Antibody Fv variants against 4-diphosphocytidyl-2-C-methyl-D-erythritol kinase

The site on this target, 4-diphosphocytidyl-2-C-methyl-D-erythritol kinase from Actinomycetes, posed a problem of mixed chemistry. Its helices and loops presented aromatic and aliphatic side chains alongside acids, bases and amides. A binder had to cover the nonpolar surface without stripping water from polar groups that it could not pair with.

The target sequence, possibly a single domain of the protein, was: MSEAKNSTPSDRDVLDGTGRHPDEWFAFLDIAGASKWQHPQIVGWFATNADHLSNDWAESLAVRYEAARGMTVSE

The starting antibody Fv was: VH: QVQLVQSGAEVKKPGASVKVSCKASGYTFTINLLNWMRQAPGQGLEWMGWILLFIGDPTYADKFQGRVTFTLDTSISTAYMELSRLRSDDTAVYYCARYDFKYDELKEYWGQGTLVTVSS VL: DVVMTQSPLSLPVTLGQPASISCRSSQSVQPDGGIDFLHWYLQKPGQSPQLLIYLASNRESGVPDRFSGSGSGTDFTLKISRVEAEDVGVYYCMQNLQEPYTFGQGTKLEIK

Here is the predicted structure of the unmutated complex.
Amino acid sequence: MSEAKNSTPSDRDVLDGTGRHPDEWFAFLDIAGASKWQHPQIVGWFATNADHLSNDWAESLAVRYEAARGMTVSE
Amino acid sequence: QVQLVQSGAEVKKPGASVKVSCKASGYTFTINLLNWMRQAPGQGLEWMGWILLFIGDPTYADKFQGRVTFTLDTSISTAYMELSRLRSDDTAVYYCARYDFKYDELKEYWGQGTLVTVSS
Amino acid sequence: DVVMTQSPLSLPVTLGQPASISCRSSQSVQPDGGIDFLHWYLQKPGQSPQLLIYLASNRESGVPDRFSGSGSGTDFTLKISRVEAEDVGVYYCMQNLQEPYTFGQGTKLEIK
């Protein structure tokens, strides 16, 4: 956990740290309907459904998912 | 765990409307969507759309846009599908289904189905 | 719409023998990132459909390991290594990458 704010995890980092490729996490989010949610609901999904992940992982994956799906994060 | 129980069979005339209920029992506080499907007698499955269970925001397949409405009553953990201006080719078994994802396992639950018969 | 085409449509199998069902999609069900939004369902006689395999190759909880899914992009296969009597029913593939979500025509598996 040494440079969290300056590090963007690679796909390999995500796999090693969470046990799943980011695309697999994103597929589960898509199946749940997360492309229609706001950021807090996406982070909340991890807290409910993958509670072994740290909040830092949940936030990082949520932001990355939103970017991958072209979701507007600030307006 | 989650069990989806649907309302009973209905017989309708062309031009009427039908409202099918889908009640969840067990834990329902997950942020999830509920799909609606139908299956005409002897035929395959057809997706009608989905609704976000927590927000109540529906999406309809284009084929049903303008005739179908999905709603929720969260106080009794029940979703509804209403199909209007019924035609004979709307005769089908209607299903609700939802995903639950817990402990890294995806599980999907289907209601038992509701037969809607449209005949003159 | 993404058209899902299954073969065979009728599959008589001897108990204990393997079975294989093919599903082809008219468009890729794999977005960028390599995950296939392809799922397999079984509808046993008189029952609602039940999920067997999600995301091409993952068994739903409680599904026996004699069921396996493989394939990528547009071509997918469901295999049953040793057919049992409880496996009788209609098998559907389904994609949920693009709306409307679409199912294959179904493959009726019967014990001969």

HC and LC denote the binder's heavy and light chains, each numbered sequentially and not by an antibody scheme. All structures and binding changes described here were computational predictions, with nothing measured at the bench. Each design was made from the best one up to that point, called the parent sequence.

Design 1. HC I31D and HC Y99G together reduced predicted binding. In the parent sequence, HC Ile31 lay against target Trp37 and Gln41, and HC Tyr99 against target Ile31. The variant could not be placed reliably on the target. Putting a charge beside an indole ring and deleting a side chain from a nonpolar contact could each have been costly, but their effects were not separated.

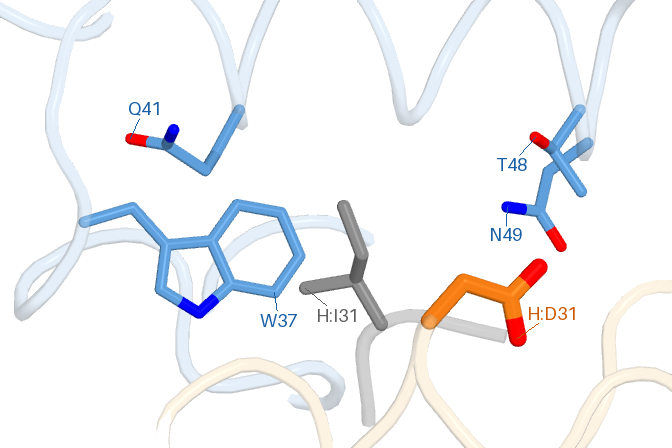
HC I31D is shown with the old side chain in gray, the new one in orange, and target Trp37, Gln41, Thr48 and Asn49 in blue. Dashes in these pictures mark polar contacts in a single prediction; the text counts only contacts that most of the models share.

Design 2. Combining HC F101L with LC L55V was predicted to be very harmful. HC Phe101 had packed against target Phe28, Trp45 and Asn49, and LC Leu55 against target Ala27, Phe28 and Ile31. No dependable complex emerged. Both replacements were hydrophobic but smaller, which suggested that the surface around target Phe28 required reach and shape as well as nonpolar character.

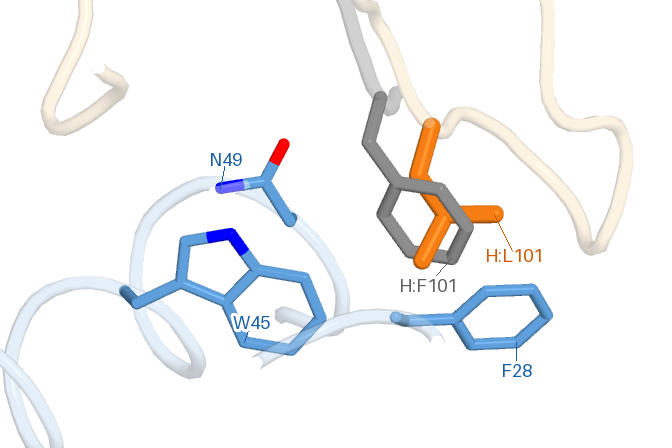
HC F101L is shown with target Phe28, Trp45 and Asn49.

Design 3. With HC W50D and HC F101H, predicted binding was reduced. HC Trp50 had rested on target Lys36, and the variant's position was too uncertain to assign new contacts. Aspartate can pair with lysine, but it lacks a broad face for the lysine's aliphatic stem. Histidine is more polar than phenylalanine and may have suited target Phe28 and Trp45 less well. Either change could have been responsible.

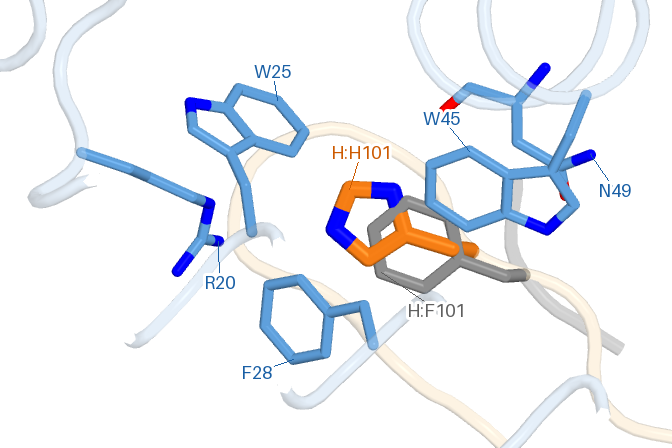
HC F101H appears among target Arg20, Trp25, Phe28, Trp45 and Asn49.

Design 4. HC I55Y and LC L55Y greatly reduced predicted binding. HC Ile55 had only grazed target Trp37, whereas LC Leu55 had covered target Ala27, Phe28 and Ile31. That made the LC change the likelier cause, perhaps because a long, flat ring fitted poorly against the helix. Without a trustworthy model of the variant, this remained an inference.

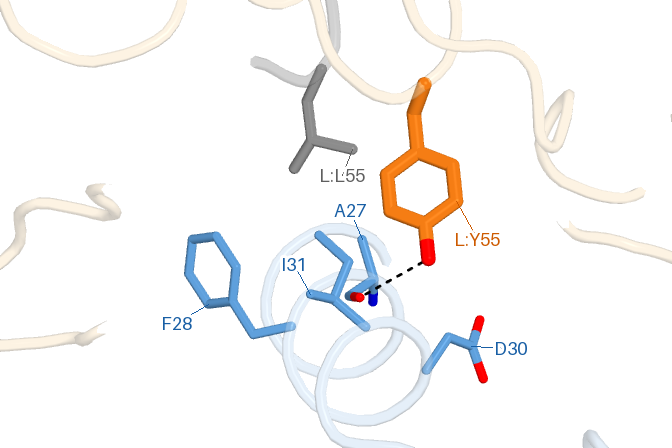
LC L55Y is drawn beside target Ala27, Phe28, Asp30 and Ile31.

Design 5. The pair HC I31N and HC L33I was predicted to be harmless. HC Asn31 kept the contact with target Trp37 and replaced packing on target Gln41 with a hydrogen bond to its backbone. HC Ile33 sat on target Ala32 as leucine had, although LC Ile35 lost its contact with target Ala27. These CDR-H1 positions apparently accepted neutral side chains of similar size. With no gain, the changes were not kept.

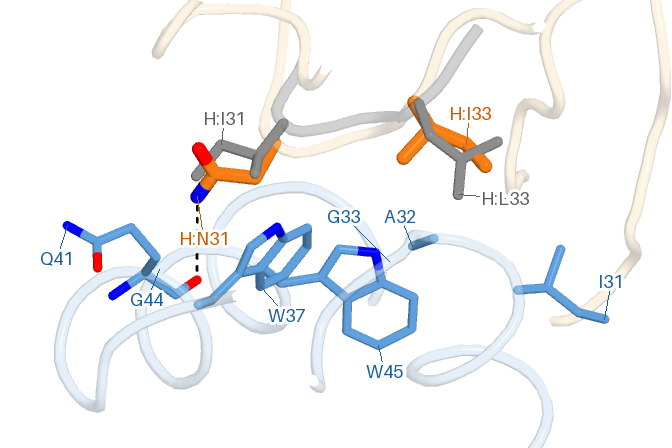
HC I31N and HC L33I are shown with target residues including Ala32, Trp37 and Gln41.

Design 6. Predicted binding was reduced by HC L33F together with LC G33N. HC Leu33 had lain on target Ala32, and LC Gly33 had just reached target Asp23. The variant found no convincing placement. Both changes added bulk close to the target, so crowding at either position was plausible.

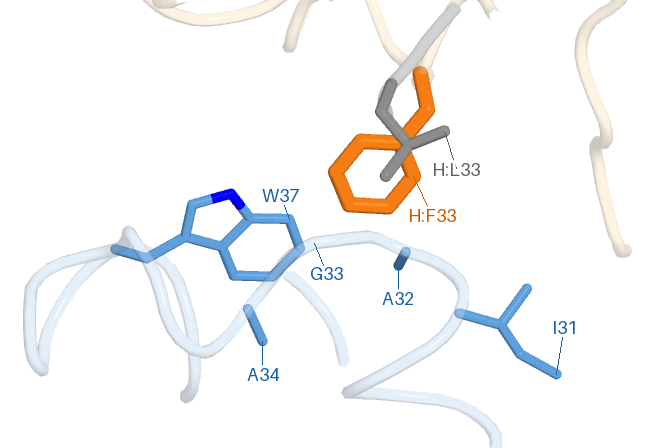
HC L33F, with the variant laid onto the parent's pose, is shown near target Ile31, Ala32, Gly33 and Trp37.

Design 7. HC I31V with LC L55V was predicted to be very harmful. One change shortened the side chain facing target Trp37 and Gln41, the other the one facing target Ala27, Phe28 and Ile31, and the new contacts could not be established. LC L55V had also accompanied the large loss in design 2. Although never tested alone, valine seemed too short to reach the helix as leucine did.

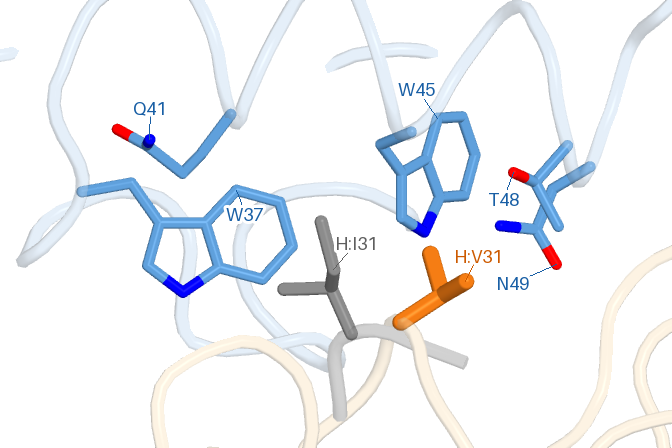
HC I31V appears with target Trp37, Gln41, Trp45, Thr48 and Asn49.

Design 8. HC Y103G and HC D104G improved predicted binding. In CDR-H3, HC Tyr103 had only brushed target Asn49, and glycine there made no stable contact. The hydrogen bond from HC position 104 to target Arg20 survived, since it used the binder's backbone, and HC Phe101 gained contact with target Ala32. Removing side chains that contributed little may have let the loop settle closer. Both changes entered the parent sequence.

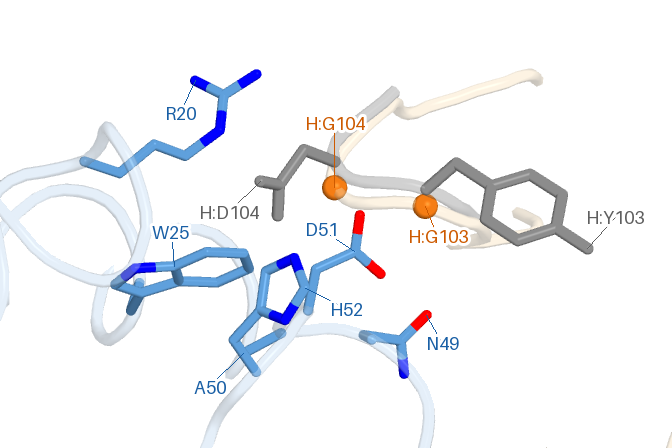
HC Y103G and HC D104G are shown with target residues including Arg20, Trp25, Asn49 and Asp51.

Design 9. On its own, HC F101Y reduced predicted binding. Phenylalanine had contacted target Phe28, Ile31, Ala32 and Trp45. Tyrosine kept target Phe28 and Trp45, hydrogen-bonded to target Arg20 and packed against that residue, Trp25 and Asn49, but it left target Ile31 and Ala32. LC Phe37 also lost contact with target Ile31. The hydroxyl seemed to draw the ring toward polar partners, and the new hydrogen bond apparently did not repay the lost nonpolar packing.

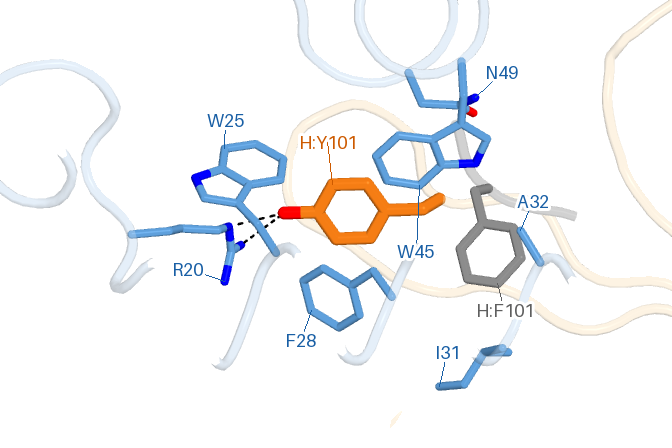
HC F101Y is drawn with target Arg20, Trp25, Phe28, Ile31, Ala32, Trp45 and Asn49.

Design 10. After HC L52Y and LC Y54W, predicted binding was sharply reduced. HC Leu52 had lain against target Lys36 and Trp37, and the framework residue LC Tyr54 against target Phe28. One or both of the larger rings may have been hard to accommodate, but the modelled complex was too uncertain to say which.

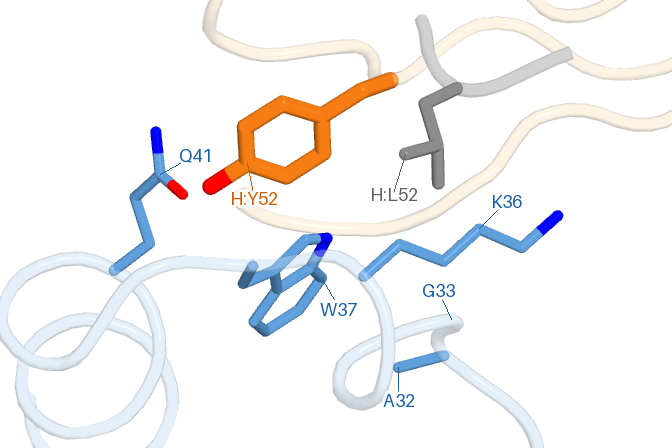
HC L52Y is shown beside target Ala32, Gly33, Lys36, Trp37 and Gln41.

Design 11. HC W50D, this time with HC F101S, was predicted to be very harmful. The changes removed the indole lying on target Lys36 and the ring covering target Phe28, Ile31, Ala32 and Trp45, and no reliable arrangement was found. The loss exceeded that in design 3, consistent with serine filling the nonpolar space less well than histidine, although the parent sequences differed.

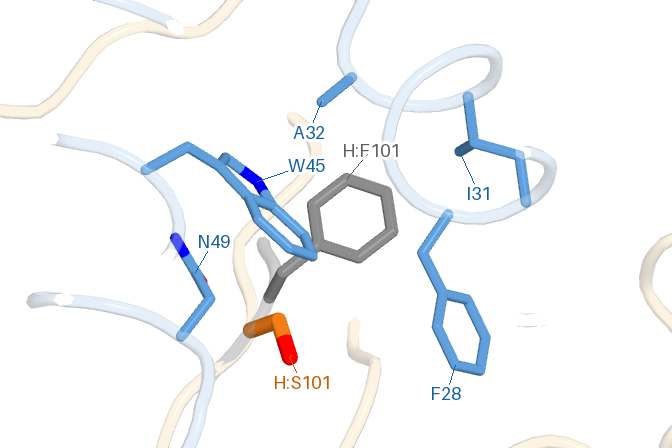
HC F101S appears with target Phe28, Ile31, Ala32, Trp45 and Asn49.

Design 12. HC L52Q and LC P31N were predicted to be helpful. Where HC Leu52 had packed against target Lys36 and Trp37, glutamine formed a hydrogen bond to Trp37, whose indole NH is a natural partner for an amide oxygen. LC Pro31 had made no lasting contact, while asparagine lightly touched target Asp30 and Arg69. The hydrogen bond was the more visible explanation, but neither change was isolated. Both were carried forward.

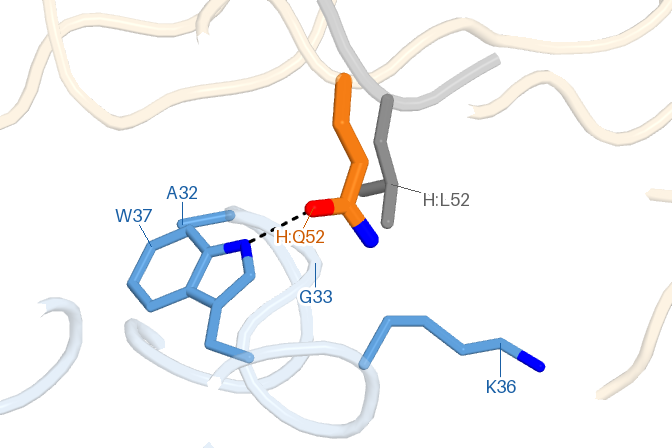
HC L52Q is shown with target Ala32, Gly33, Lys36 and Trp37.

Design 13. The single change LC G33I greatly reduced predicted binding. The glycine had made only glancing contact with target Asp23, and the variant had no well-defined position on the target. So slight a contact did not explain the loss. A bulky, beta-branched side chain may have collided with the target or distorted CDR-L1, which also carried the contact residues LC Ile35 and Phe37.

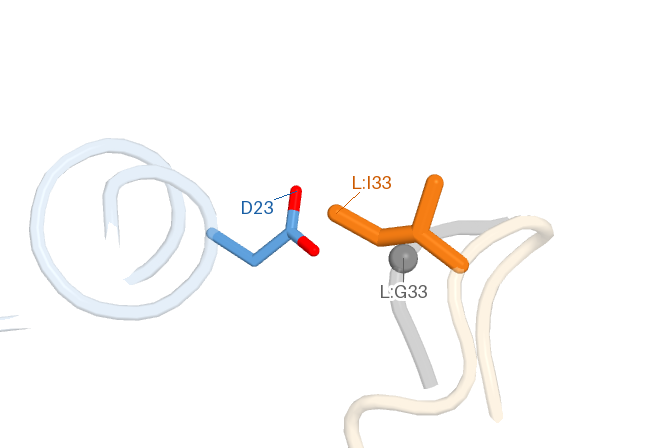
LC G33I, with the variant laid onto the parent's pose, is shown beside target Asp23.

Design 14. Predicted binding was essentially unchanged by HC Y99V and HC D100E. Valine packed against target Ile31 as tyrosine had, suggesting that this contact did not need a ring. HC Glu100 gave up the aspartate's faint contact with target Asn49. Elsewhere, HC Ile31 exchanged target Gly44 for Trp45, and LC Tyr54 gained a hydrogen bond to target Arg20. The parent sequence stayed as it was.

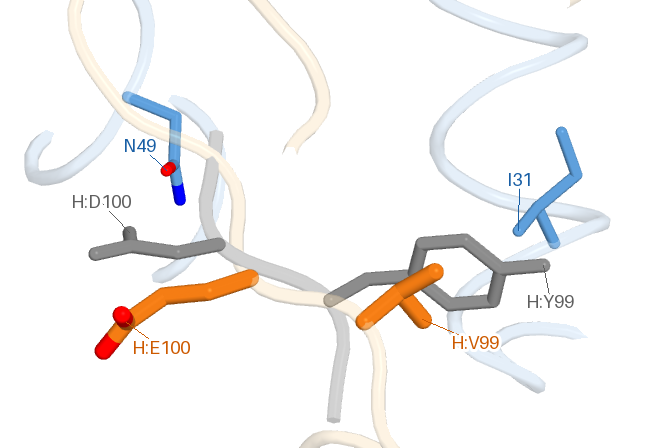
HC Y99V and HC D100E are drawn with target Ile31 and Asn49.

Design 15. Together, LC F37N and LC Y54K were predicted to be very harmful. LC Phe37 had covered target Ala27, Asp30 and Ile31, whereas asparagine merely skimmed target Asp30 and Ser35. LC Lys54 lay on target Ile31 instead of Phe28. The whole binder shifted: HC Ile31 lost target Trp37, Gln41 and Gly44, HC Leu33 and Trp50 met target Trp37, and HC Phe54 met target Gly44. One or both LC rings therefore seemed to hold the Fv in register, with effects reaching the other chain.

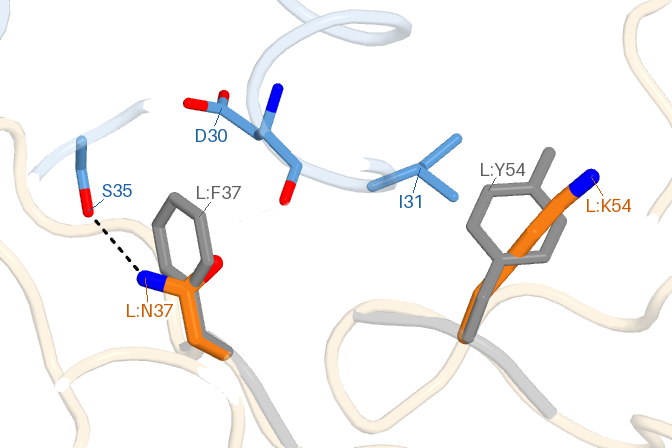
LC F37N and LC Y54K, with the old binder laid onto the new pose, are shown near target Asp30, Ile31 and Ser35.

Design 16. HC N32D alone improved predicted binding. Asparagine had been marginally in touch with target Ala32 and Trp37, and aspartate made no steady contact, so the benefit appeared indirect. In CDR-H3, HC Lys102 gained a hydrogen bond to the backbone of target Thr48, its own backbone bonded to target Asn49, and HC Gly103 paired backbone to backbone with that asparagine. Packing was lost between HC Thr30 and target Thr48, HC Ile31 and target Gly44, and HC Phe54 and target Trp37. The carboxylate may have helped position CDR-H3, though the contacts did not show how. The change joined the parent sequence.

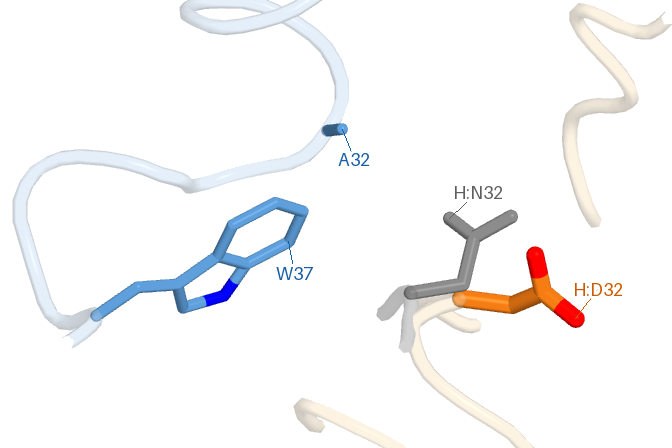
HC N32D appears with target Ala32 and Trp37.

Design 17. HC Q52Y with LC G33P left predicted binding about unchanged. Tyrosine preserved the glutamine's hydrogen bond and packing with target Trp37 but lost its bond to the backbone of target Gly33. LC Pro33 rested on target Asp23, while LC Ile35 lost target Ala27. Glycine was thus not essential at LC position 33, where compact proline may have suited the loop better than isoleucine. The tolerance of HC Tyr52 also pointed toward LC Y54W as the problem in design 10, albeit in a different background. Neither change was kept.

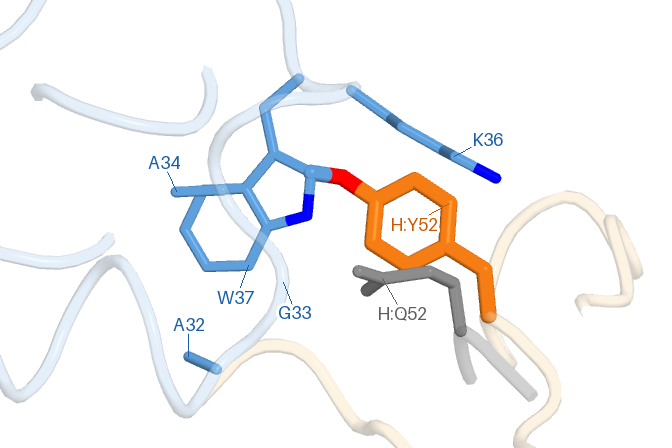
HC Q52Y is shown with target Ala32, Gly33, Ala34, Lys36 and Trp37.

Design 16 was the best overall, with predicted binding greatly improved over the start. It carried HC N32D, L52Q, Y103G and D104G, together with LC P31N.

Its sequence was: VH: QVQLVQSGAEVKKPGASVKVSCKASGYTFTIDLLNWMRQAPGQGLEWMGWIQLFIGDPTYADKFQGRVTFTLDTSISTAYMELSRLRSDDTAVYYCARYDFKGGELKEYWGQGTLVTVSS VL: DVVMTQSPLSLPVTLGQPASISCRSSQSVQNDGGIDFLHWYLQKPGQSPQLLIYLASNRESGVPDRFSGSGSGTDFTLKISRVEAEDVGVYYCMQNLQEPYTFGQGTKLEIK

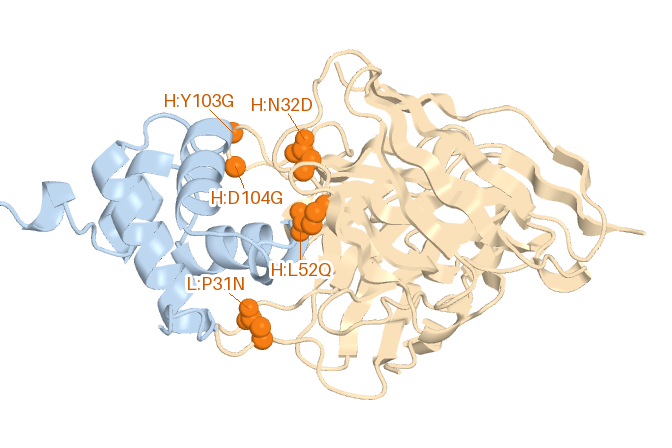
The whole final complex is shown with the target in pale blue, the binder in pale orange and the side chains that differ from the start as orange spheres.

The predictions favored a closely fitted nonpolar cover for target Ala27, Phe28, Ile31, Ala32 and Trp45. It came mainly from phenylalanine at HC 101, leucine at LC 55, phenylalanine at LC 37 and tyrosine at LC 54, with HC Trp50 lying on target Lys36 nearby. There was more latitude at HC 31 (isoleucine or asparagine), HC 33 (leucine or isoleucine) and HC 99 (tyrosine or valine).

Around that core, they favored hydrogen bonds that left the packing intact. HC 52 suited a side chain able both to bond to target Trp37 and to lie against it. The preferred CDR-H3 had glycines at HC 103 and 104 and offered its backbone to target Arg20 and Asn49, apparently aided by aspartate at HC 32.

The clearest things to avoid, each predicted to be harmful alone, were tyrosine at HC 101 and isoleucine at LC 33. Paired changes also argued against smaller or more polar residues at HC 101, valine or tyrosine at LC 55, phenylalanine at HC 33, and replacing the rings at HC 50, LC 37 and LC 54. Every predicted improvement came from adjusting the surrounding loops while keeping the nonpolar core.